# Design review: a nanobody against the cell division protein SepF

Target, SepF from an unclassified Candidatus Margulisiibacteriota bacterium: MMENAKAFFGLDLDITGSKQTTRPVAQISIIEPRSFLEAESIASLLLDRTPVLINLAHIDDHEGNRLLEFLAGSLFAIDGEMVRVSKLIYLTSPSSTAINYVEKSQ

Starting binder, a 118-residue nanobody: QVQLVESGGGLVQAGGSLRLSCVVSGSNARVFFTGWYRQAPGKQRELVAAINGEGSTYYVDSVKGRFTISKDNAKKTVYLQMNSLKPEDTADYFCNLRILDTRLRQVWGQGTQVTVSS

Predicted complex (target, then binder):
């Protein structure tokens, strides 16, 4: 069954209306999604300039993959970042927040 | 390193068909998205068709029913079958990948020219 392809590829993301908060403390949201239905709410946090750590431990592999693919499209639309921390854990951020992945030397 | 090689472009008469290929080499990174873009002289590059890792597809309205994107994971190849070609399809066609190894990034091919004569 064909879903809304524009939204799935991040072609339909509304980036207007983002507003800088007045709070002095930076926040990171940690989310354990249970289905693909949460994809738009996660993308909304990124539009609101909130980094999101995503733990896929409570979602099946297929829906988790769909979620990551949706968020990848959203992140390209806002020039954000996604880094794989581990098999099931991904750190995503808007363009206002850089992710420094400290890797072992080769 | 990841490399993309497009092929299959050329000169074709209106109403004809071409099949573009995009061969991916150099990495086993997870591919979230493969897209075919095109750029005509003096115009912006536009997404024409895309396929994600699960096989879901997207097509721009002007090519729906005429173009088909598909993939062969064993050959690491993505195809664009272009039927009923029109002069307005004339453009450079570029393959694009969105991949995740440690970081989400994208890779572009060098392009293949498609020219449709009337």
């Amino acid at each position: 069954m064909m879903e809304n392809a524009k939204a799935f590829f991040g072609l339909d993301l509304d980036i207007t209306g983002s507003k800088q908060t007045t709070r002095p403390v930076a926040q990171i949201s940690i989310i354990e999604p249970r289905s693909f239905l949460e994809a738009e709410s996660i993308a909304s946090l990124l539009l609101d300039r909130t980094p999101v750590l995503i733990n896929l431990a409570h979602i099946d592999d297929h829906e988790g993959n769909r979620l990551l693919e949706f968020l990848a499209g959203s992140l390209f639309a806002i020039d954000g970042e996604m880094v794989r921390v581990s098999k099931l854990i991904y750190l995503t951020s808007p363009s206002s927040t850089a992710i420094n992945y400290v890797e072992k030397s080769q | 390193q990841v490399q993309l090689v497009e092929s299959g472009g050329g000169l074709v008469q209106a109403g004809g068909s071409l099949r573009l290929s995009c061969v991916v080499s150099g990495s086993n990174a997870r591919v979230f998205f493969t897209g075919w873009y095109r750029q005509a002289p003096g115009k912006q590059r536009e997404l024409v068709a895309a396929i994600n890792g699960e096989g879901s597809t997207y097509y721009v309205d002007s090519v729906k029913g005429r173009f088909t994107i598909s993939k062969d994971n064993a050959k690491k190849t993505v195809y664009l079958q272009m039927n009923s070609l029109k002069p307005e399809d004339t453009a450079d066609y570029f393959c694009n990948l969105r991949i995740l190894d440690t970081r989400l990034r994208q890779v572009w091919g060098q392009g293949t020219q498609v020219t449709v004569s009337s």

The site has a helical part and a strand part. The target helix presents Asn65 and the acidic Glu69 beside a nonpolar surface of Leu68, Ala72, Gly73, Leu75 and Phe76, while the strand runs from Glu81 to Arg84. In the starting model, the binder's CDR1 and CDR2 loops meet the helix, and CDR3 pairs its backbone with the strand. Several binder residues also touch the target's N-terminal segment around Phe9.

All structures and outcomes here are computed predictions, not measurements. Residues are numbered sequentially along each chain, without an antibody scheme. Each trial mutates the working design, meaning the best so far, and is compared with it.

## Trial 1: positions 30, 98 and 105

My read on arginine 30 to leucine, arginine 98 to tyrosine and arginine 105 to glutamate is a probable loss in predicted affinity. Leu30 cannot keep the hydrogen bond to target Asn65. Tyr98 bonds to the target backbone at Ala72 and Phe76, where arginine bonds at Phe9, and Glu105 has no stable partner. The binder also shifts, so no single mutation can be blamed. The starting sequence remains the working design.

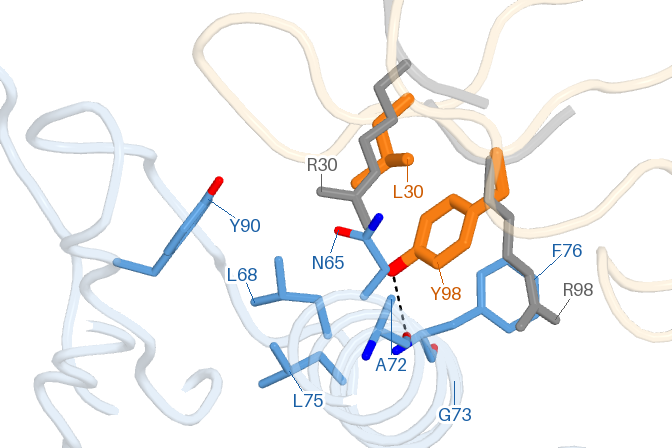
Arginine 98 to tyrosine and arginine 30 to leucine, with old side chains in gray, new ones in orange, and target residues including Asn65, Ala72 and Phe76 in blue. The close-ups each come from a single predicted structure, whose polar contacts are dashed; only those that persist from model to model count as bonds in the text.

## Trial 2: position 104

Predicted binding strength for the leucine 104 to proline variant is far lower than for the working design. Leu104 lies against target Ala72, Leu75, Phe76 and Met82, and pairs its backbone with Met82. With proline, the binder cannot be placed reliably. Proline has no backbone NH and less reach, so it plausibly disrupts both the pairing and the packing. Leucine stays.

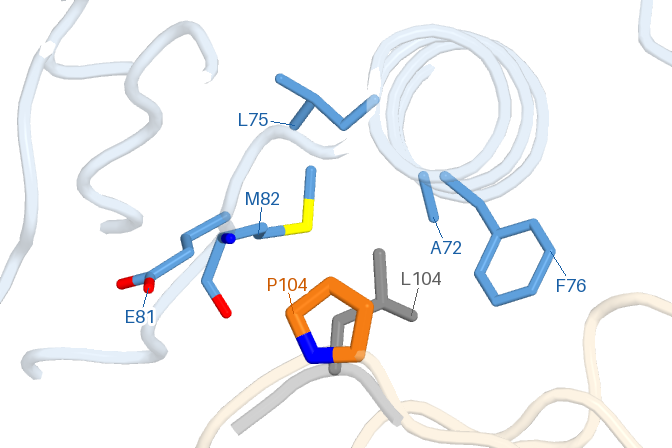
Leucine 104 to proline, with target Ala72, Leu75, Phe76 and Met82.

## Trial 3: positions 30, 100 and 102

If we mutate arginine 30 to methionine, leucine 100 to methionine and threonine 102 to glycine, we can expect tighter binding. Met100 keeps leucine's contacts with target Met82 and Tyr90 and adds Val83 and Arg84. Met30 still touches target Asn65, without the hydrogen bond. Gly102 gives up target Tyr101 but retains the backbone bond to Arg84. A flexible methionine fitting along the strand is a plausible cause, though it is not tested alone. All three mutations enter the working design.

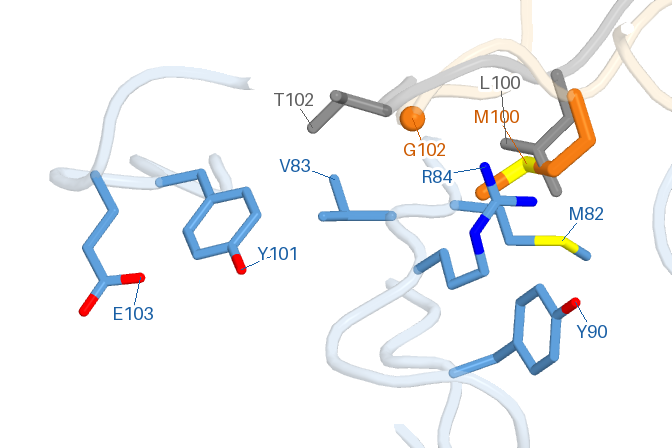
Leucine 100 to methionine and threonine 102 to glycine, with target Met82, Val83, Arg84, Tyr90 and Tyr101.

## Trial 4: positions 32, 50 and 52

The variant with phenylalanine 32 to tyrosine, alanine 50 to valine and asparagine 52 to aspartate, modelled against the target, loses affinity. Tyr32 and Val50 keep their predecessors' contacts. Asp52, however, brings a negative charge close to target Glu69, where the neutral asparagine rests. Repulsion is the likeliest explanation, and wider packing by binder Phe33 does not offset the loss. None is kept.

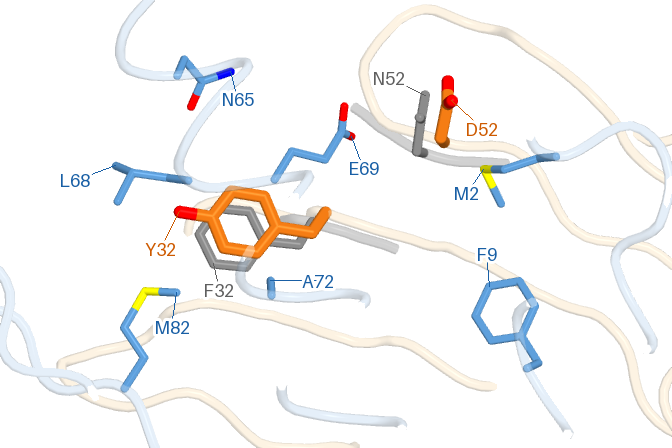
Phenylalanine 32 to tyrosine and asparagine 52 to aspartate, with target Met2, Leu68, Glu69 and Ala72.

## Trial 5: position 106

The predicted outcome of glutamine 106 to tryptophan is a strongly destabilized complex. Gln106 rests on target Phe76, whereas the mutant has no dependable docking arrangement. The large indole ring may not fit there, but there are no new contacts to confirm this. Glutamine stays.

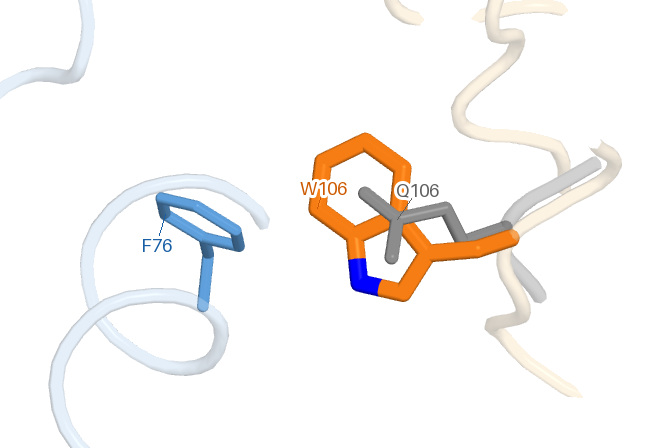
Glutamine 106 to tryptophan, beside target Phe76.

## Trial 6: position 98

I read arginine 98 to proline as a probable loss in computed affinity. Arginine hydrogen-bonds to the backbone of target Phe9 and lies against Phe76, while proline holds no lasting contact. The binder moves, and its Leu104 also loses target Phe76. This suggests that position 98 helps seat CDR3 on the helix, although proline's backbone constraint may matter too. The mutation is dropped.

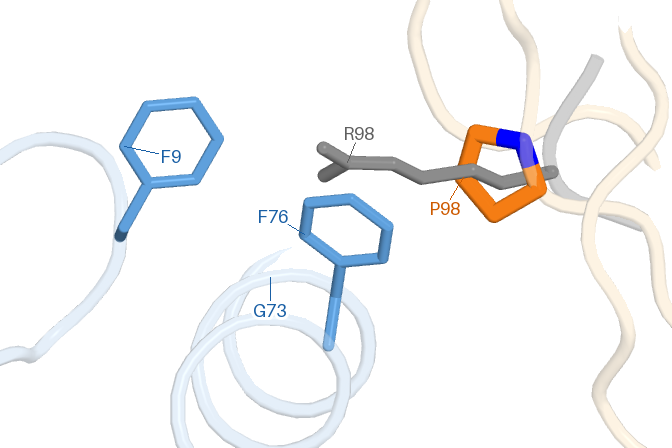
Arginine 98 to proline, with target Phe9, Gly73 and Phe76.

## Trial 7: positions 54 and 98

With glutamate 54 to lysine and arginine 98 to isoleucine, modelled binding strength is far below that of the working design. Binder Glu54 forms a salt bridge with target Arg66 and a hydrogen bond with His62, though it also lies near the acidic Glu69. The variant gives no trustworthy placement. Lysine may be repelled by target Arg66, and isoleucine cannot make arginine's side-chain hydrogen bond, but the effects are not separated. Neither is kept.

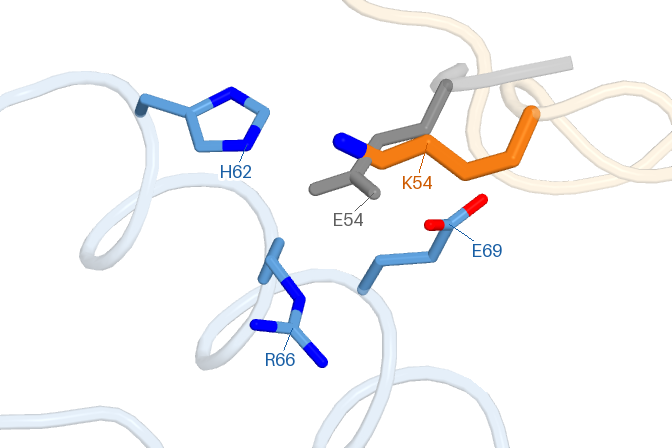
Glutamate 54 to lysine, with target His62, Arg66 and Glu69.

## Trial 8: positions 58 and 103

If we change tyrosine 58 to phenylalanine and arginine 103 to lysine, the prediction is looser binding. Arg103 makes a salt bridge with target Glu81, bonds to the backbone of Ile99 and touches Val83. Lysine keeps only the Val83 contact despite its equal charge. Phe58 stays on target Phe9 but changes its other N-terminal partners. Either mutation could be responsible, and both are dropped.

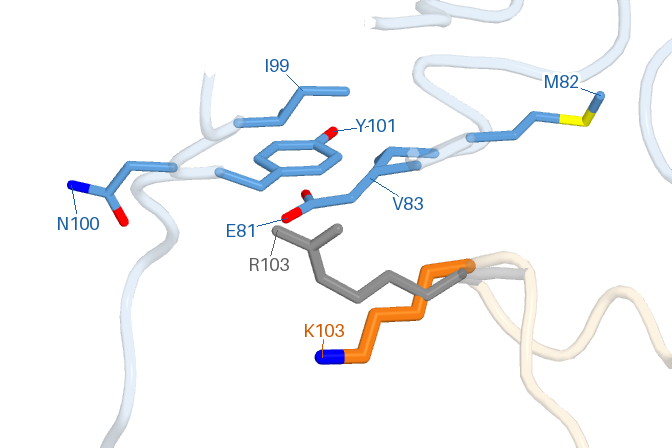
Arginine 103 to lysine, with target Glu81, Val83 and Ile99.

## Trial 9: positions 53 and 98

Modelled against the target, the variant with glycine 53 to serine and arginine 98 to lysine gains affinity. Ser53 keeps the backbone hydrogen bond to target Glu69 and also bonds through its hydroxyl, a good donor for a carboxylate. Lys98 loses the bond to the target Phe9 backbone but lies against Phe9 and Phe76. Binder Phe33 gains contact with target Phe8, Glu69 and Gly73. This trial cannot divide the credit, and both mutations are carried forward.

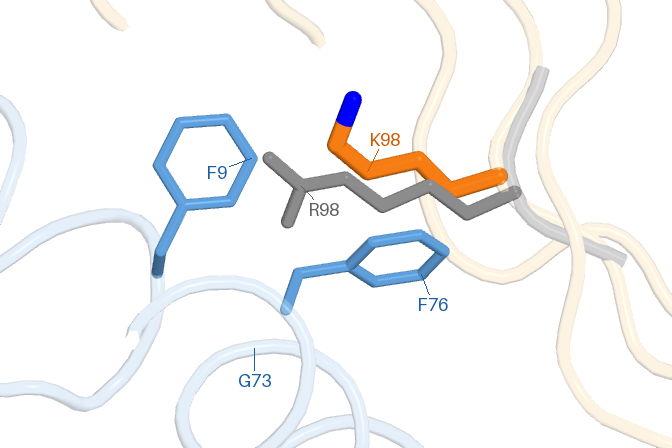
Arginine 98 to lysine, with target Phe9, Gly73 and Phe76.

## Trial 10: position 50

The computed outcome of alanine 50 to isoleucine is a more stable complex. The residue's own contacts do not explain this, since alanine touches target Phe8 and isoleucine has no consistent target partner. Nearby, binder Asn52 gains a hydrogen bond to target Glu69, while CDR2 loses packing on target Asn4, Phe8 and Arg66. The larger side chain may act indirectly by adjusting the loop. Ile50 joins the working design.

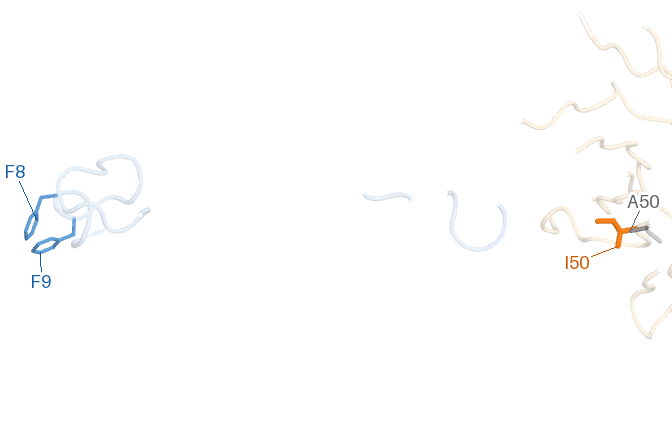
Alanine 50 to isoleucine, with target Phe8 and Phe9.

## Trial 11: position 103

My read on arginine 103 to phenylalanine is probably no real difference in predicted affinity. The polar links to target Glu81 and Ile99 disappear, while the ring keeps Val83 and reaches Tyr101. Added packing seems to make up for them, so the salt bridge appears replaceable. The working design retains arginine.

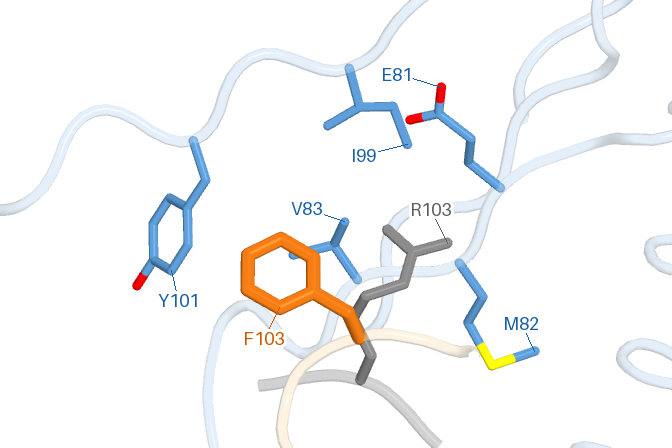
Arginine 103 to phenylalanine, with target Glu81, Val83, Ile99 and Tyr101.

## Trial 12: positions 32, 33 and 98

Predicted binding strength for phenylalanine 32 to aspartate, phenylalanine 33 to leucine and lysine 98 to alanine is far lower than for the working design. Together the original rings cover target Leu68, Glu69, Ala72 and Gly73. Asp32 only grazes the like-charged Glu69, Leu33 meets target Phe9 and Glu69, and Ala98 still touches target Phe76. The binder shifts and its Asn52 loses the Glu69 bond. Uncovering the nonpolar helix face probably contributes, and all three are dropped.

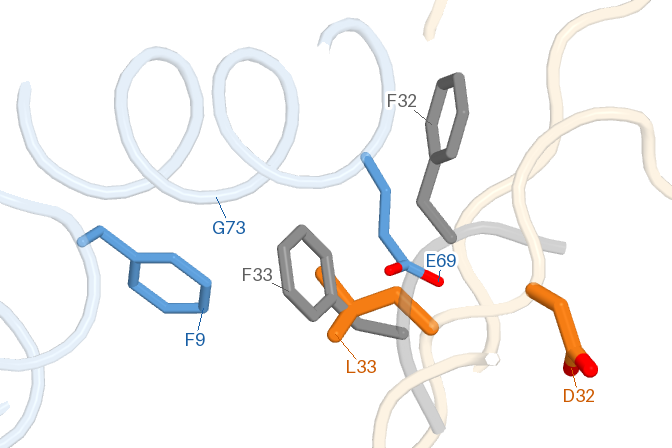
Phenylalanine 33 to leucine and phenylalanine 32 to aspartate near target Phe9, Glu69 and Gly73, with the old binder overlaid on the new pose.

## Trial 13: positions 32, 98 and 106

If we introduce phenylalanine 32 to leucine, lysine 98 to tyrosine and glutamine 106 to serine, we can expect much looser binding. Leu32 no longer reaches target Leu68, and Ser106 loses target Phe76, which Tyr98 still touches. As the binder repositions, its Phe33 and Asn52 both leave target Glu69. The smaller residues at 32 and 106 may underfill the interface, or the tyrosine may displace it. The working design is unchanged.

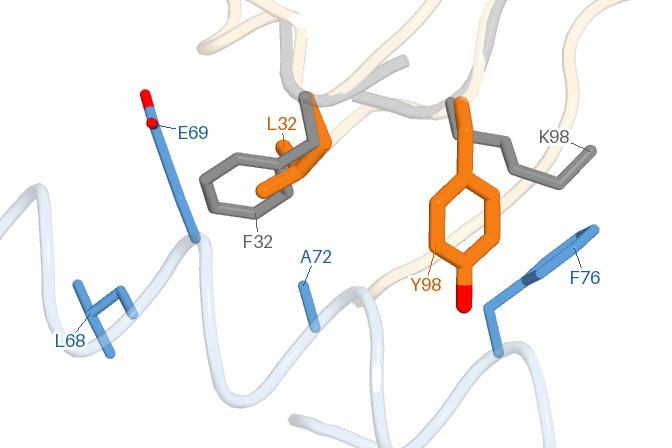
Phenylalanine 32 to leucine and lysine 98 to tyrosine near target Leu68, Glu69, Ala72 and Phe76, with the old binder overlaid on the new pose.

## Trial 14: positions 53 and 98

The variant with serine 53 to tyrosine and lysine 98 to arginine shows a large loss in computed affinity. Tyr53 keeps the backbone bond to target Glu69, but its side chain bonds to Asn65 instead. Arg98 touches target Phe76 as lysine does. Binder Asn52 loses its Glu69 bond and Phe33 loses helix packing, although Glu54 gains a salt bridge to target Arg66. The bulky ring plausibly disturbs the arrangement around Glu69. Neither mutation is kept.

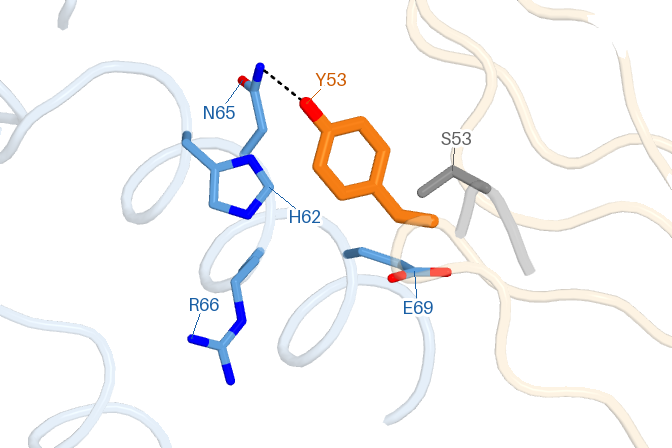
Serine 53 to tyrosine, with target His62, Asn65, Arg66 and Glu69.

## Trial 15: positions 52, 53 and 100

The expected outcome of asparagine 52 to arginine, serine 53 to lysine and methionine 100 to valine is a greatly destabilized complex. In the working design, Asn52 and Ser53 bond to target Glu69, and Met100 lies along the target strand. No reliable binding mode emerges for the variant. Long basic side chains may fit poorly despite their complementary charge, and valine may be too short. All three are dropped.

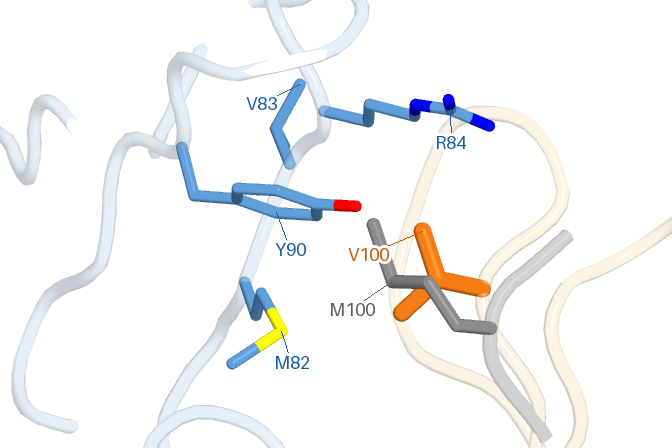
Methionine 100 to valine, with target Met82, Val83, Arg84 and Tyr90.

## Trial 16: position 102

I read glycine 102 to glutamine as probably making no real difference to modelled affinity. Backbone pairing with target Arg84 persists, and the new side chain also bonds to that residue's backbone without evident benefit. The position seems to contribute mainly through its main chain. Glycine stays.

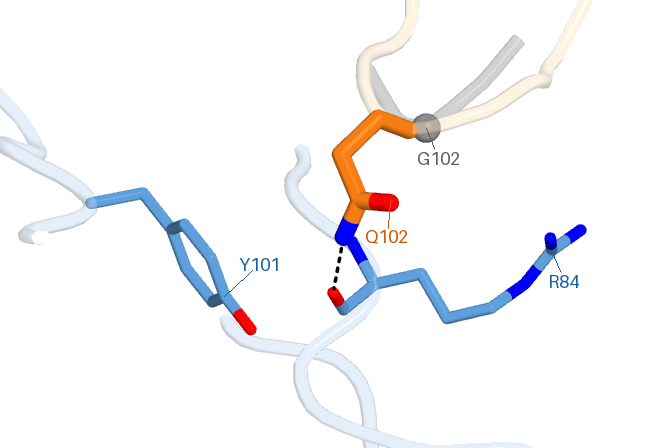
Glycine 102 to glutamine, with target Arg84 and Tyr101.

## Trial 17: position 98

Predicted binding strength for the lysine 98 to arginine variant is lower than for the working design. Both side chains rest on target Phe76, so the contacts do not explain the difference. This single reversal supports a role for lysine in the gain of trial 9. It also costs less than trial 14, suggesting that Tyr53 does harm of its own there. Lysine stays.

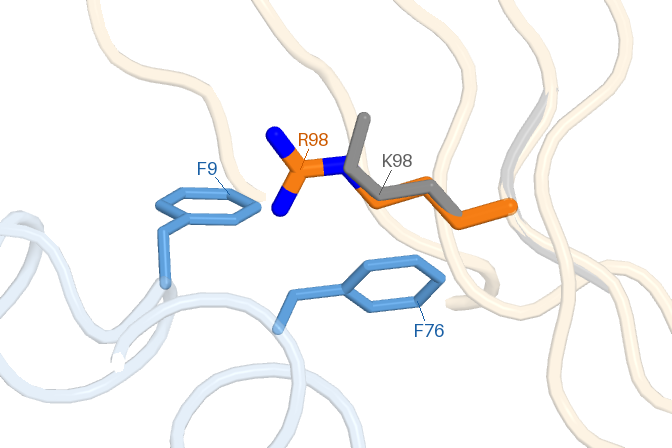
Lysine 98 to arginine near target Phe9 and Phe76, with the old binder overlaid on the new pose.

## Trial 18: positions 33, 102 and 105

If we mutate phenylalanine 33 to methionine, glycine 102 to serine and arginine 105 to serine, the prediction is much looser binding. Met33 leaves target Glu69, Ala72 and Gly73 for Phe9, the binder moves, and its Asn52 loses the Glu69 bond. Ser102 keeps the backbone pairing, and Ser105 only brushes target Phe76, as arginine does. Losing the flat ring over the helix is the likeliest cause, though it is not isolated. None is kept.

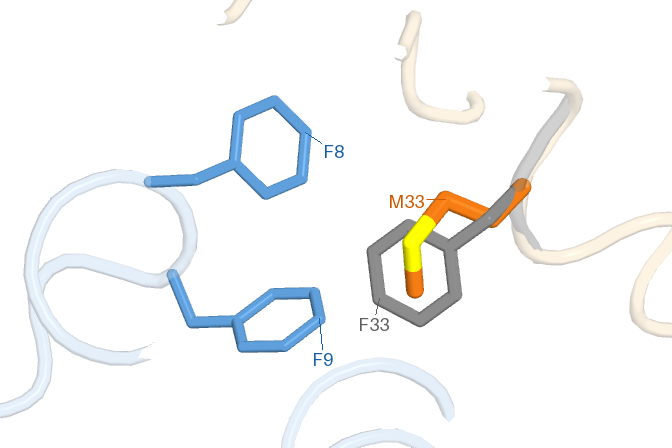
Phenylalanine 33 to methionine near target Phe8 and Phe9, with the old binder overlaid on the new pose.

## The resulting design

The best design is that of trial 10, which is predicted to bind far better than the start. It carries Met30, Ile50, Ser53, Lys98, Met100 and Gly102, and its interface is modelled with confidence.

Final sequence: QVQLVESGGGLVQAGGSLRLSCVVSGSNAMVFFTGWYRQAPGKQRELVAIINSEGSTYYVDSVKGRFTISKDNAKKTVYLQMNSLKPEDTADYFCNLKIMDGRLRQVWGQGTQVTVSS

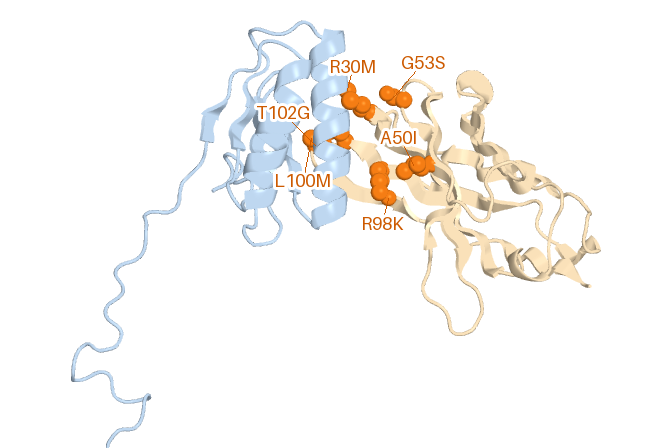
The whole final complex, with the target in pale blue, the binder in pale orange and side chains that differ from the start as orange spheres.

## What this target wants from a binder

On the helix, the predictions favor aromatic rings at binder positions 32 and 33, covering target Leu68, Glu69, Ala72 and Gly73. They also favor compact, neutral hydrogen-bond donors for Glu69, supplied by binder Asn52 and Ser53. Isoleucine is preferred to alanine at position 50, apparently for an indirect reason. Against target Phe76, the favored binder residues are Lys98 and Gln106.

Along the strand, the predictions favor backbone pairing from binder positions 102 and 104 to target Arg84 and Met82, with nonpolar packing from binder Met100 and Leu104. There is some freedom here: position 102 accepts glycine or glutamine, and 103 accepts arginine or phenylalanine.

Single mutations argue against proline at binder positions 98 and 104, tryptophan at 106 and a return to arginine at 98. Combined mutations argue, less directly, against removing the rings at 32 and 33, placing charged or bulky residues at 52 and 53, and reversing the charge at 54. Overall, the predictions favor keeping the helix covered, target Glu69 hydrogen-bonded and CDR3 paired with the strand.